The target is carboxymuconolactone decarboxylase, a bacterial protein.

Target sequence: MAIAGTQAARRKPMAENDELRDKALEVMVQLFGGGVKGEAMPARELAPEFFELASTFCFGGFWARPGLDLRSRSLCTVAQLAALGRSDELKIHLQGALNLGVSREELLEVLMQTSQYTGIPAAVAALNAAAEVLAPA

Starting binder sequence: DKFQHLLKAMADIMENDDNEEEIEEAFKEIRKLFKKHMKKKGLSSDKITDKTFKRVVRLYAKVYKKKKEKGDDNVGKISLDGFVFILQLFQ

Co-folded model of the target and the binder:
Amino acid sequence: MAIAGTQAARRKPMAENDELRDKALEVMVQLFGGGVKGEAMPARELAPEFFELASTFCFGGFWARPGLDLRSRSLCTVAQLAALGRSDELKIHLQGALNLGVSREELLEVLMQTSQYTGIPAAVAALNAAAEVLAPA
Amino acid sequence: DKFQHLLKAMADIMENDDNEEEIEEAFKEIRKLFKKHMKKKGLSSDKITDKTFKRVVRLYAKVYKKKKEKGDDNVGKISLDGFVFILQLFQ
Repeated sequence: MAIAGTQAARRKPMAENDELRDKALEVMVQLFGGGVKGEAMPARELAPEFFELASTFCFGGFWARPGLDLRSRSLCTVAQLAALGRSDELKIHLQGALNLGVSREELLEVLMQTSQYTGIPAAVAALNAAAEVLAPA
Repeated sequence: DKFQHLLKAMADIMENDDNEEEIEEAFKEIRKLFKKHMKKKGLSSDKITDKTFKRVVRLYAKVYKKKKEKGDDNVGKISLDGFVFILQLFQ
């Protein structure tokens, strides 16, 4: 007779929603707790489960890993978004980097350096988007 | 501003070996301010669970305390808009 009710090999699921979700929240409070720039993502209302899963995966799955600190991850993210021409996301993450204590000057260096591998027009587009976030008061 | 003052109070309560009644009163005040802010923005707060709300408030207080201990020049830069942004993603 098969023993259907006995858990002979129990494994805690690696992707338990509460644990991964909590790690994502811990990152996001540090990254966005000081503020965000621009409009919230309007598509969020169309597909709220997608944005919760994407945020959980991104921030809980990778940003929360201990092998690289939040500041360094933020600089990498800014460079990636600039290179990909993702201006809306770039503005969000430029403010996120400022919230983590990255200086305006450091962010300008990251954006200017992207020209070496993305070309000048892409770097100019990123700098123009950054002006909305990094402009002096 | 009122939000920053409430978070400072929450952080102090949590630091000083506080009781559940003081913590619960602080949550009530922060939730009242959050709901007022959401209403002004035309946004619904009904789907945000009490569990998620309280977790984010505690995390905010923790971040505030950490920045204060380091003498961070940005200690007072805690934003209700950032709080709303996070809670809307995790309803």

Every structure and binding outcome here comes from computation, not from measurement.

Problem: The starting design is our reference. Binder Val56, in helix 3, packs against target Leu25. What's the likely effect of Val56→Ser?

Solution: Likely a loss in binding. Serine only grazes Leu25, and a small polar side chain probably covers this hydrophobic spot poorly.

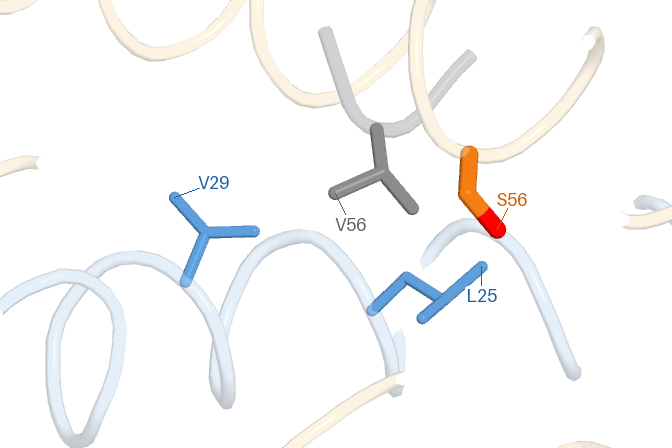
Val56→Ser beside target Leu25 and Val29, with the old side chain gray, the new one orange and target residues blue. Dashes in these pictures mark polar contacts in a single prediction; the discussion ignores those that don't recur across predictions.

Problem: Stay with binder Val56 and its contact with target Leu25. True or false: Val56→Ile strengthens binding.

Solution: False; predicted binding gets weaker. Isoleucine still packs on Leu25, but binder Arg55 now sits near the like charge of target Arg21. The extra bulk may shift the helix.

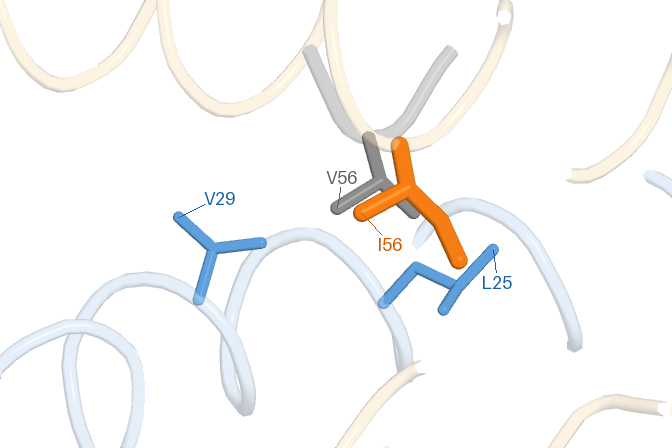
Val56→Ile beside target Leu25 and Val29.

Problem: Binder Arg55, in helix 3, forms salt bridges with target Asp22 and Glu26, while Lys77, in helix 4, brushes target Gly33 and Gly34. What's the verdict on Arg55→His/Lys77→Ser?

Solution: Neutral, with predicted binding unchanged. His55 packs on Asp22 but loses the salt bridges, and Ser77 makes a backbone-to-backbone hydrogen bond with Gly34. The changes may offset each other, or both may matter little.

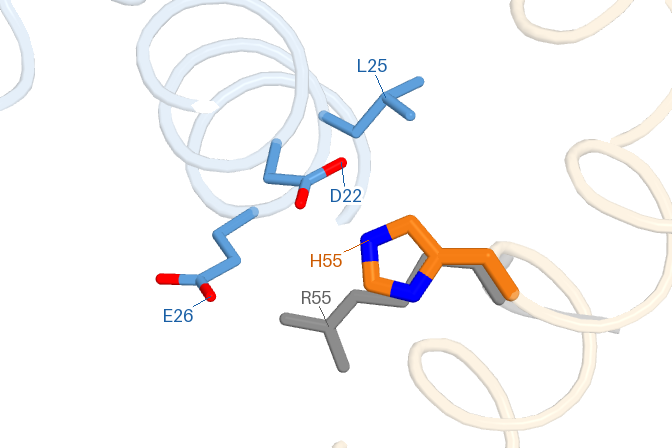
Arg55→His beside target Asp22, Leu25 and Glu26.

Problem: Binder Ile86, in helix 5, rests on target Met28, Val29 and Phe32. Is Ile86→Ala enhancing, neutral or detrimental for affinity?

Solution: Predicted to be strongly detrimental. Alanine merely grazes target Leu25, and binder Phe85, Leu89 and Phe90 each lose a contact, though new ones form elsewhere. Removing the branched side chain probably hollows out the hydrophobic center of the interface.

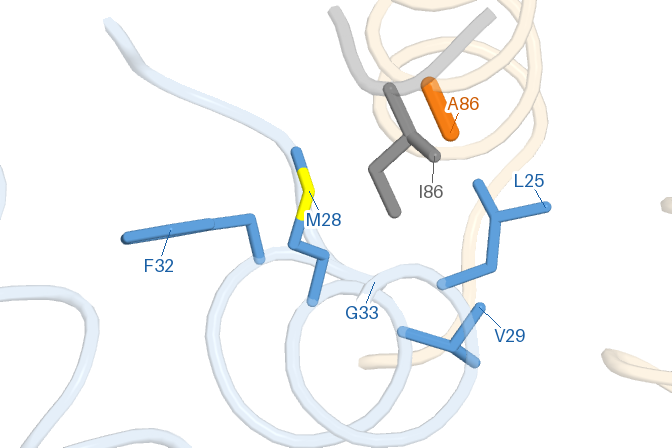
Ile86→Ala beside target Met28, Val29 and Phe32.

Problem: In helix 3, binder Lys51 forms a salt bridge with target Asp18, and Lys67 has no stable target contact. Would Lys51→Tyr/Lys67→Arg bind less well than the reference?

Solution: No, about as well in the prediction. Tyr51 barely reaches Asp18, and Arg67 only brushes target Gln30. The salt bridge seems dispensable, as exposed ion pairs often are.

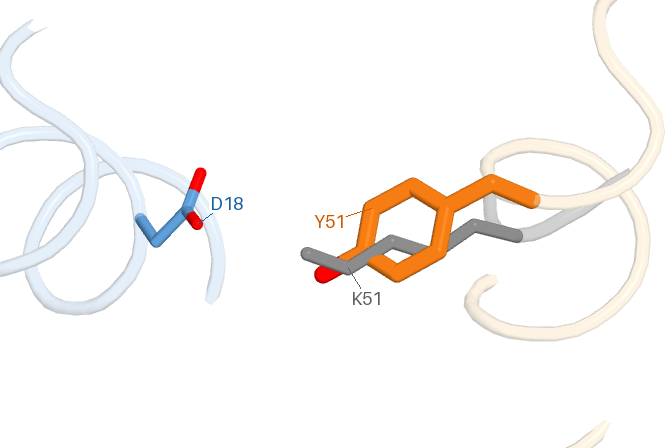
Lys51→Tyr beside target Asp18.

Problem: Binder Phe90, in the terminal loop, packs on target Arg21, Ala24, Leu25, Met28, Glu52 and Ser55, and its backbone hydrogen-bonds to Arg21. Would Phe90→Leu lose grip on the target?

Solution: Yes, its modelled grip loosens. Of those contacts, only Leu25 remains. Leucine is hydrophobic too, but apparently cannot fill the pocket as the flat ring does.

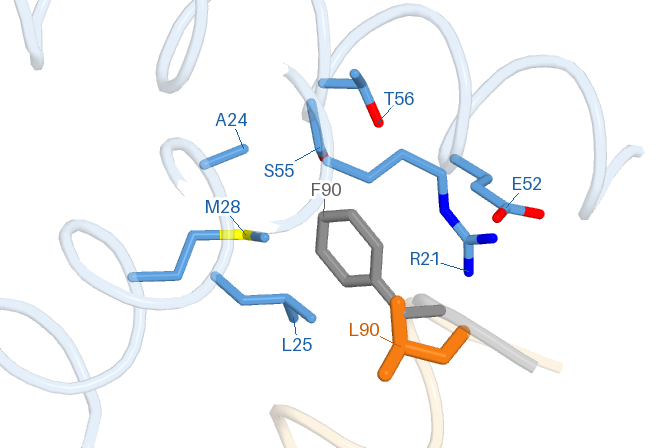
Phe90→Leu among target Arg21, Ala24, Leu25, Met28, Glu52 and Ser55.

Problem: Binder Leu59, in helix 3, lies against target Leu25, Glu26 and Val29, and the reference still has Phe90 in its pocket. What's the likely effect of Leu59→Ile/Phe90→Leu?

Solution: Likely no real change. Leu90 again keeps only Leu25, while Ile59 trades Val29 for target Asp22. Binder Arg55 adds a salt bridge to target Asp18 and packs on Leu25. Since Phe90→Leu alone fares worse, this rearrangement may compensate. The reference stands.

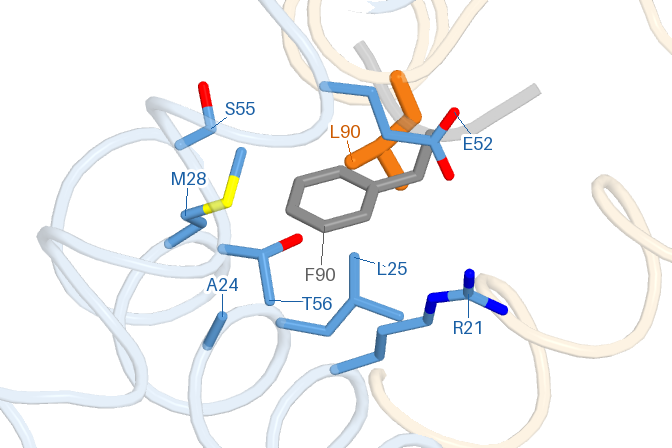
Phe90→Leu in the double mutant, among target Arg21, Leu25, Met28 and Glu52.

Problem: Binder Lys77 makes only glancing contact with target Gly33 and Gly34. True or false: Lys77→His strengthens binding.

Solution: False; computed binding is essentially unchanged. His77 forms the same backbone hydrogen bond with Gly34 as serine does, so that bond seems to need no particular side chain and to add little.

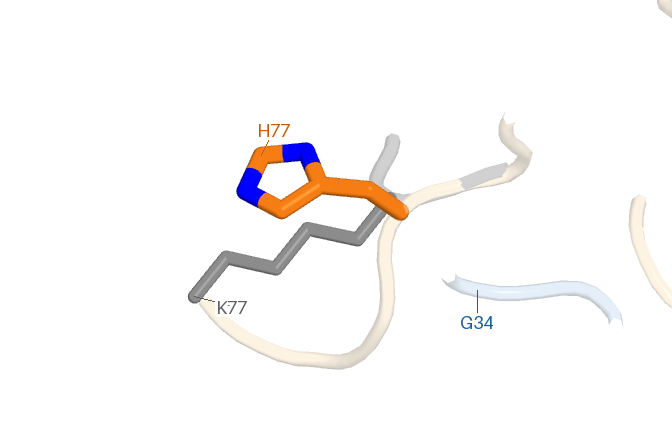
Lys77→His beside target Gly34.

Problem: Binder Asp81, in helix 5, just brushes target Val36. What's the verdict on Asp81→Leu?

Solution: Neutral by prediction. Leucine only skims target Gly35. A hydrophobic side chain presumably earns nothing without a surface to bury against.

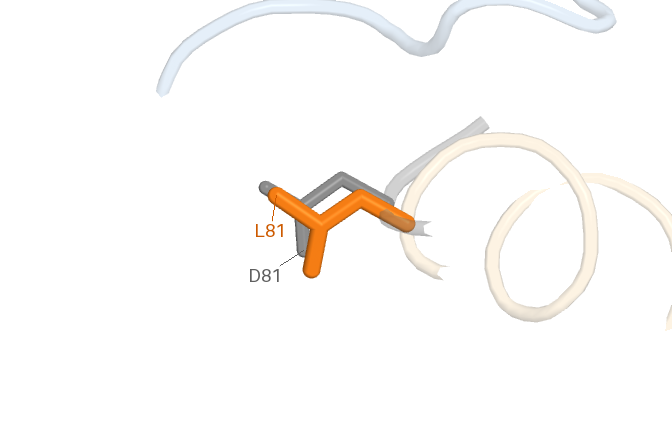
Asp81→Leu, with no target residue close enough to be drawn.

Problem: Return to binder Phe90, nestled between target Arg21, Met28, Glu52 and their neighbors. How would you classify Phe90→Trp: enhancing, neutral or detrimental?

Solution: Detrimental to predicted affinity. Tryptophan packs only on target Arg21 and Leu25, and the backbone hydrogen bond is gone. With leucine alone also losing ground, the pocket appears to select for shape as well as hydrophobicity.

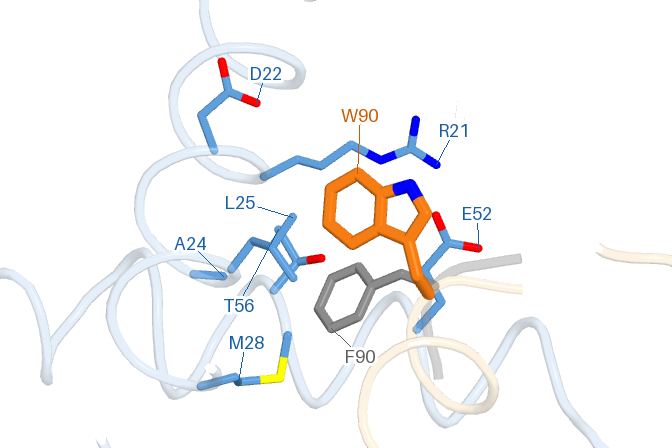
Phe90→Trp among target Arg21, Leu25, Met28 and Glu52.

Problem: Binder Lys67 has no lasting target contact, and Asp81 grazes target Val36. Would Lys67→Ile/Asp81→Gln bind less well than the reference?

Solution: Yes, less well, as modelled. Ile67 finds no steady partner, while Gln81 packs on target Gly35 and hydrogen-bonds to the Val36 backbone. These contacts don't explain the loss, and neither mutation can be singled out.

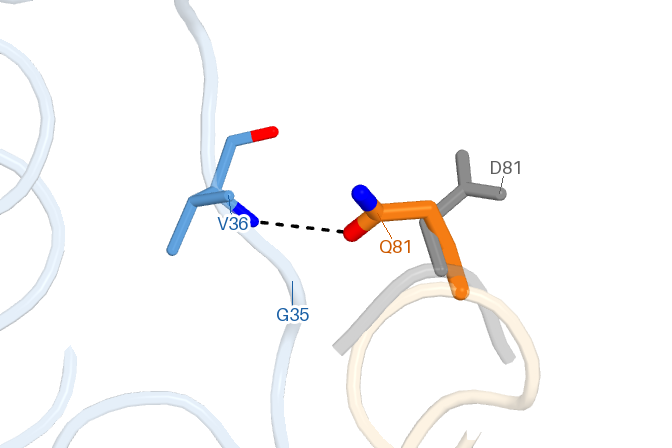
Asp81→Gln beside target Gly35 and Val36.

Problem: Binder Val63, in helix 3, packs on target Val29. Would Val63→Gln lose grip on the target?

Solution: No, its predicted grip tightens. Glutamine keeps the Val29 packing, extends to target Gln30 and hydrogen-bonds to the Val29 backbone. A longer side chain with a polar tip probably suits this edge of the hydrophobic patch. This design becomes the reference.

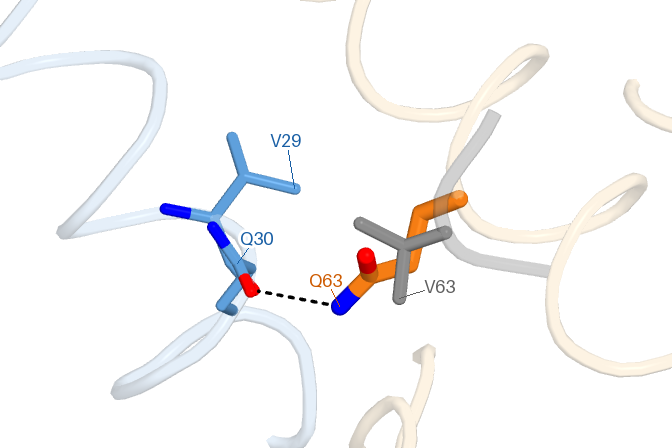
Val63→Gln beside target Val29 and Gln30.

Problem: Binder Tyr60, in helix 3, packs on target Val29 and Gly33 and hydrogen-bonds to the Gly33 backbone. What's the likely effect of Tyr60→Asn?

Solution: Likely no real change. Asparagine keeps only the Val29 contact, which suggests that tyrosine's hold on Gly33 contributes little.

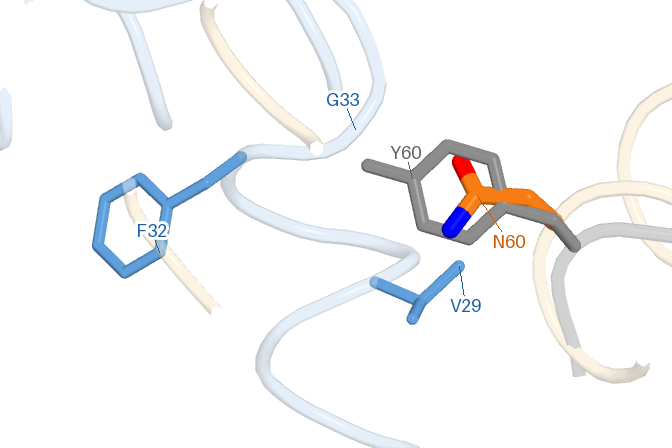
Tyr60→Asn beside target Val29, Phe32 and Gly33.

Problem: In helix 5, binder Gly82 lightly touches target Phe32 through Gly35, and Gln88 now only grazes target Arg44 and Glu45. True or false: Gly82→Ser/Gln88→Met strengthens binding.

Solution: True, predicted binding improves. Ser82 hydrogen-bonds to the backbone of Phe32 and Gly33 and packs on Gly33 and Gly35, while Met88 lies against Arg44. Binder Tyr60, Lys77 and Ser79 give up some contacts with the glycine loop. A small hydroxyl plausibly suits exposed backbone, and methionine the hydrocarbon stem of arginine, but the credit cannot be divided. Both mutations enter the reference.

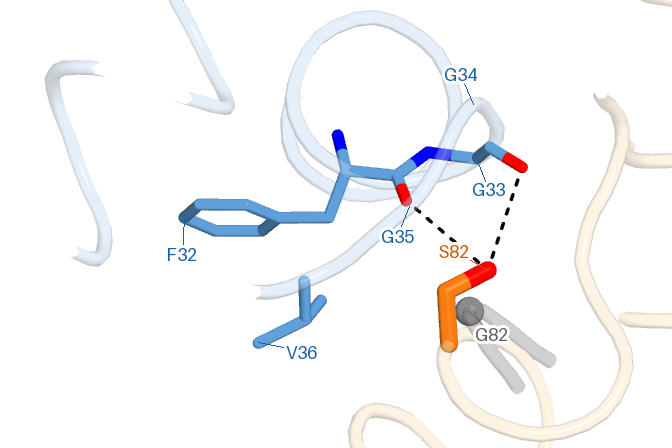
Gly82→Ser beside target Phe32, Gly33, Gly34 and Gly35.

Problem: Binder Leu43, in a loop, scarcely touches target Glu45. What's the verdict on Leu43→Ile?

Solution: Neutral, with computed binding unchanged. Isoleucine makes no steady target contact, and contacts elsewhere come and go. This position seems peripheral.

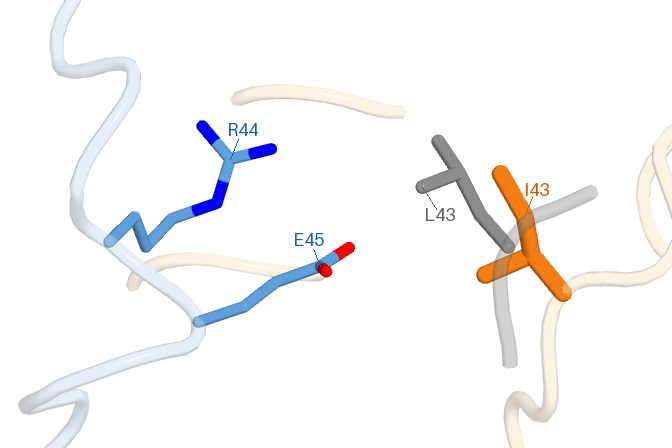
Leu43→Ile near target Arg44 and Glu45.

Problem: Binder Lys77 now skims target Gly33, Gly34 and Gly35. Is Lys77→Arg enhancing, neutral or detrimental?

Solution: Predicted to be neutral. Arginine also reaches target Leu98 and Asn99, but every touch is light, probably too light to matter.

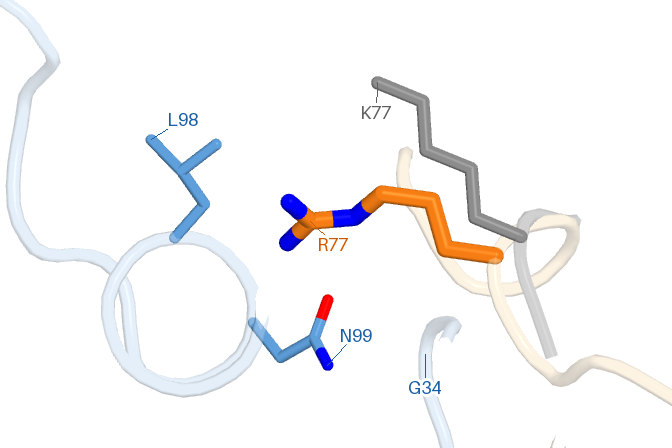
Lys77→Arg near target Gly34, Leu98 and Asn99.

Problem: In the current reference, binder Lys67 brushes target Asn99. Would Lys67→Tyr bind less well?

Solution: No, it is predicted to bind better. The ring packs on target Gly34, and Tyr67 hydrogen-bonds to the Asn99 backbone. Binder Asn74 gains a hydrogen bond to the target Leu98 backbone, although Gln63, Ser79 and Ser82 each lose one and Lys77 nears the like charge of target Arg104. Tyrosine probably helps by spanning two parts of the target, which neither arginine nor isoleucine does in the earlier double mutants. This is the new reference.

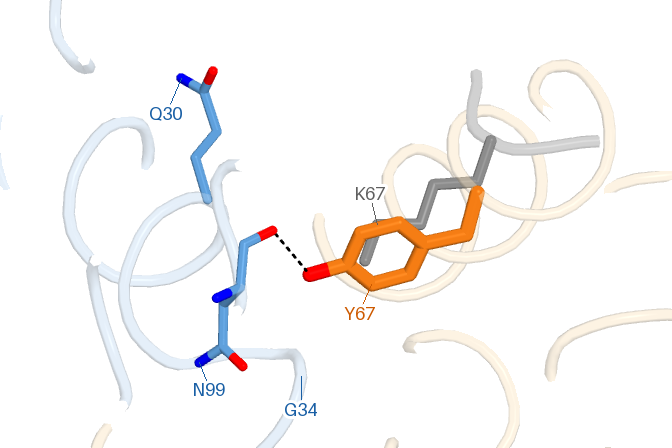
Lys67→Tyr beside target Gln30, Gly34 and Asn99.

Problem: Binder Arg55 pairs with target Asp22 and Glu26, and Tyr60 packs on target Val29 and Gly33. Would Arg55→Ile/Tyr60→Trp lose grip on the target?

Solution: Yes, its modelled grip loosens sharply. Ile55 loses both salt bridges and barely meets Asp22 and Leu25. Trp60 keeps tyrosine's partners, but binder Ser82 loses its hydrogen bond to Gly33. The histidine design tolerates losing those bridges, so they may not be the whole explanation. A hydrophobic residue facing acids, crowding by tryptophan, or both could be responsible.

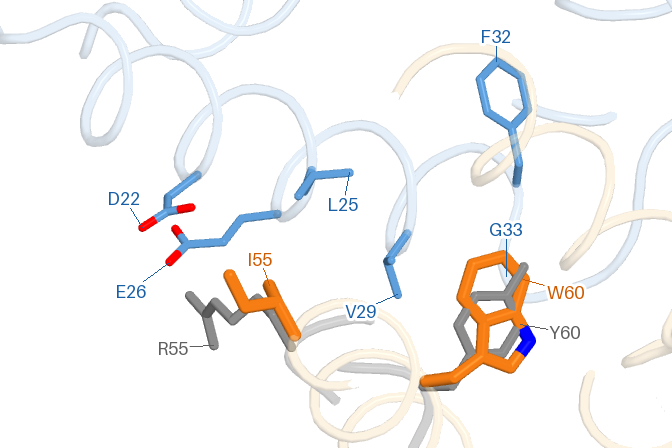
Arg55→Ile/Tyr60→Trp beside target Asp22, Glu26, Val29 and Gly33.

Problem: Binder Gln91, at the end of the chain, lightly touches target Arg21, Glu45, Pro48 and Glu52. What's the likely effect of Gln91→Leu?

Solution: Likely a loss in binding. Leucine packs on Pro48, but these largely charged surroundings may suit a polar side chain better.

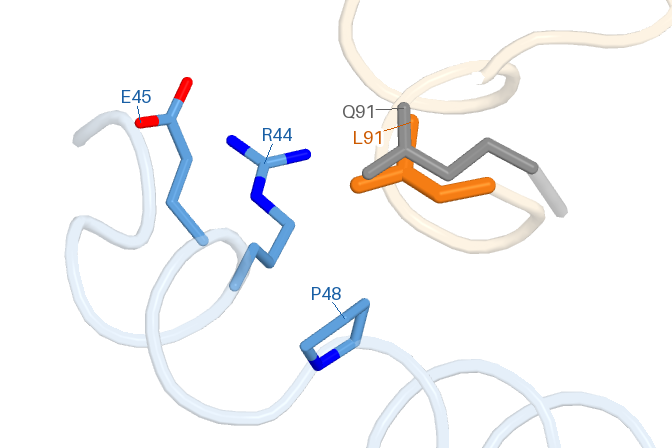
Gln91→Leu beside target Arg44, Glu45 and Pro48.

The best design overall carries Val63→Gln/Lys67→Tyr/Gly82→Ser/Gln88→Met. It is predicted to bind far better than the start, with a confidently modelled interface.

Final binder sequence: DKFQHLLKAMADIMENDDNEEEIEEAFKEIRKLFKKHMKKKGLSSDKITDKTFKRVVRLYAKQYKKYKEKGDDNVGKISLDSFVFILMLFQ

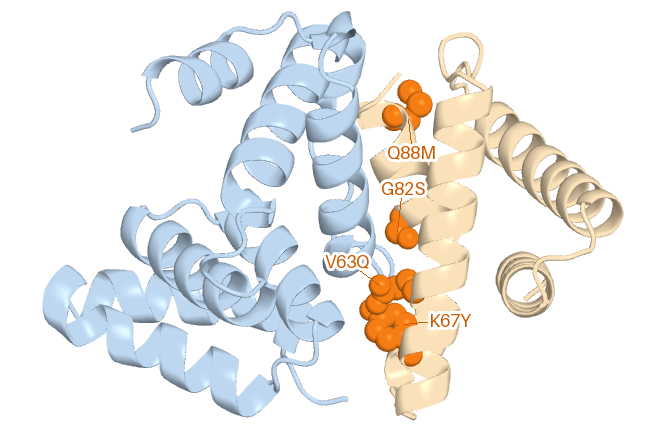
The final complex, with the target pale blue, the binder pale orange and side chains that differ from the start as orange spheres.

So what does this target want? The predictions favor a closely fitted hydrophobic center over target Leu25, Met28 and Val29: binder Val56, Ile86 and Phe90, accompanied by Leu59, Phe85 and Leu89. Avoid shrinking Ile86, and keep the shapes at 56 and 90, where smaller and larger replacements each lose on their own.

Around that center, the predictions favor side chains that can both pack and hydrogen-bond to target backbone: binder Gln63 by target Val29 and Gln30, Tyr67 between target Gly34 and Asn99, and Ser82 on the glycine loop, the last tested only together with Met88 against target Arg44.

Binder positions 43, 51 and 77 look tolerant, and 60 accepts a smaller residue. Keep 55 and 91 polar, avoid combining Ile55 with Trp60, and expect little from hydrophobic side chains that have nothing to bury against.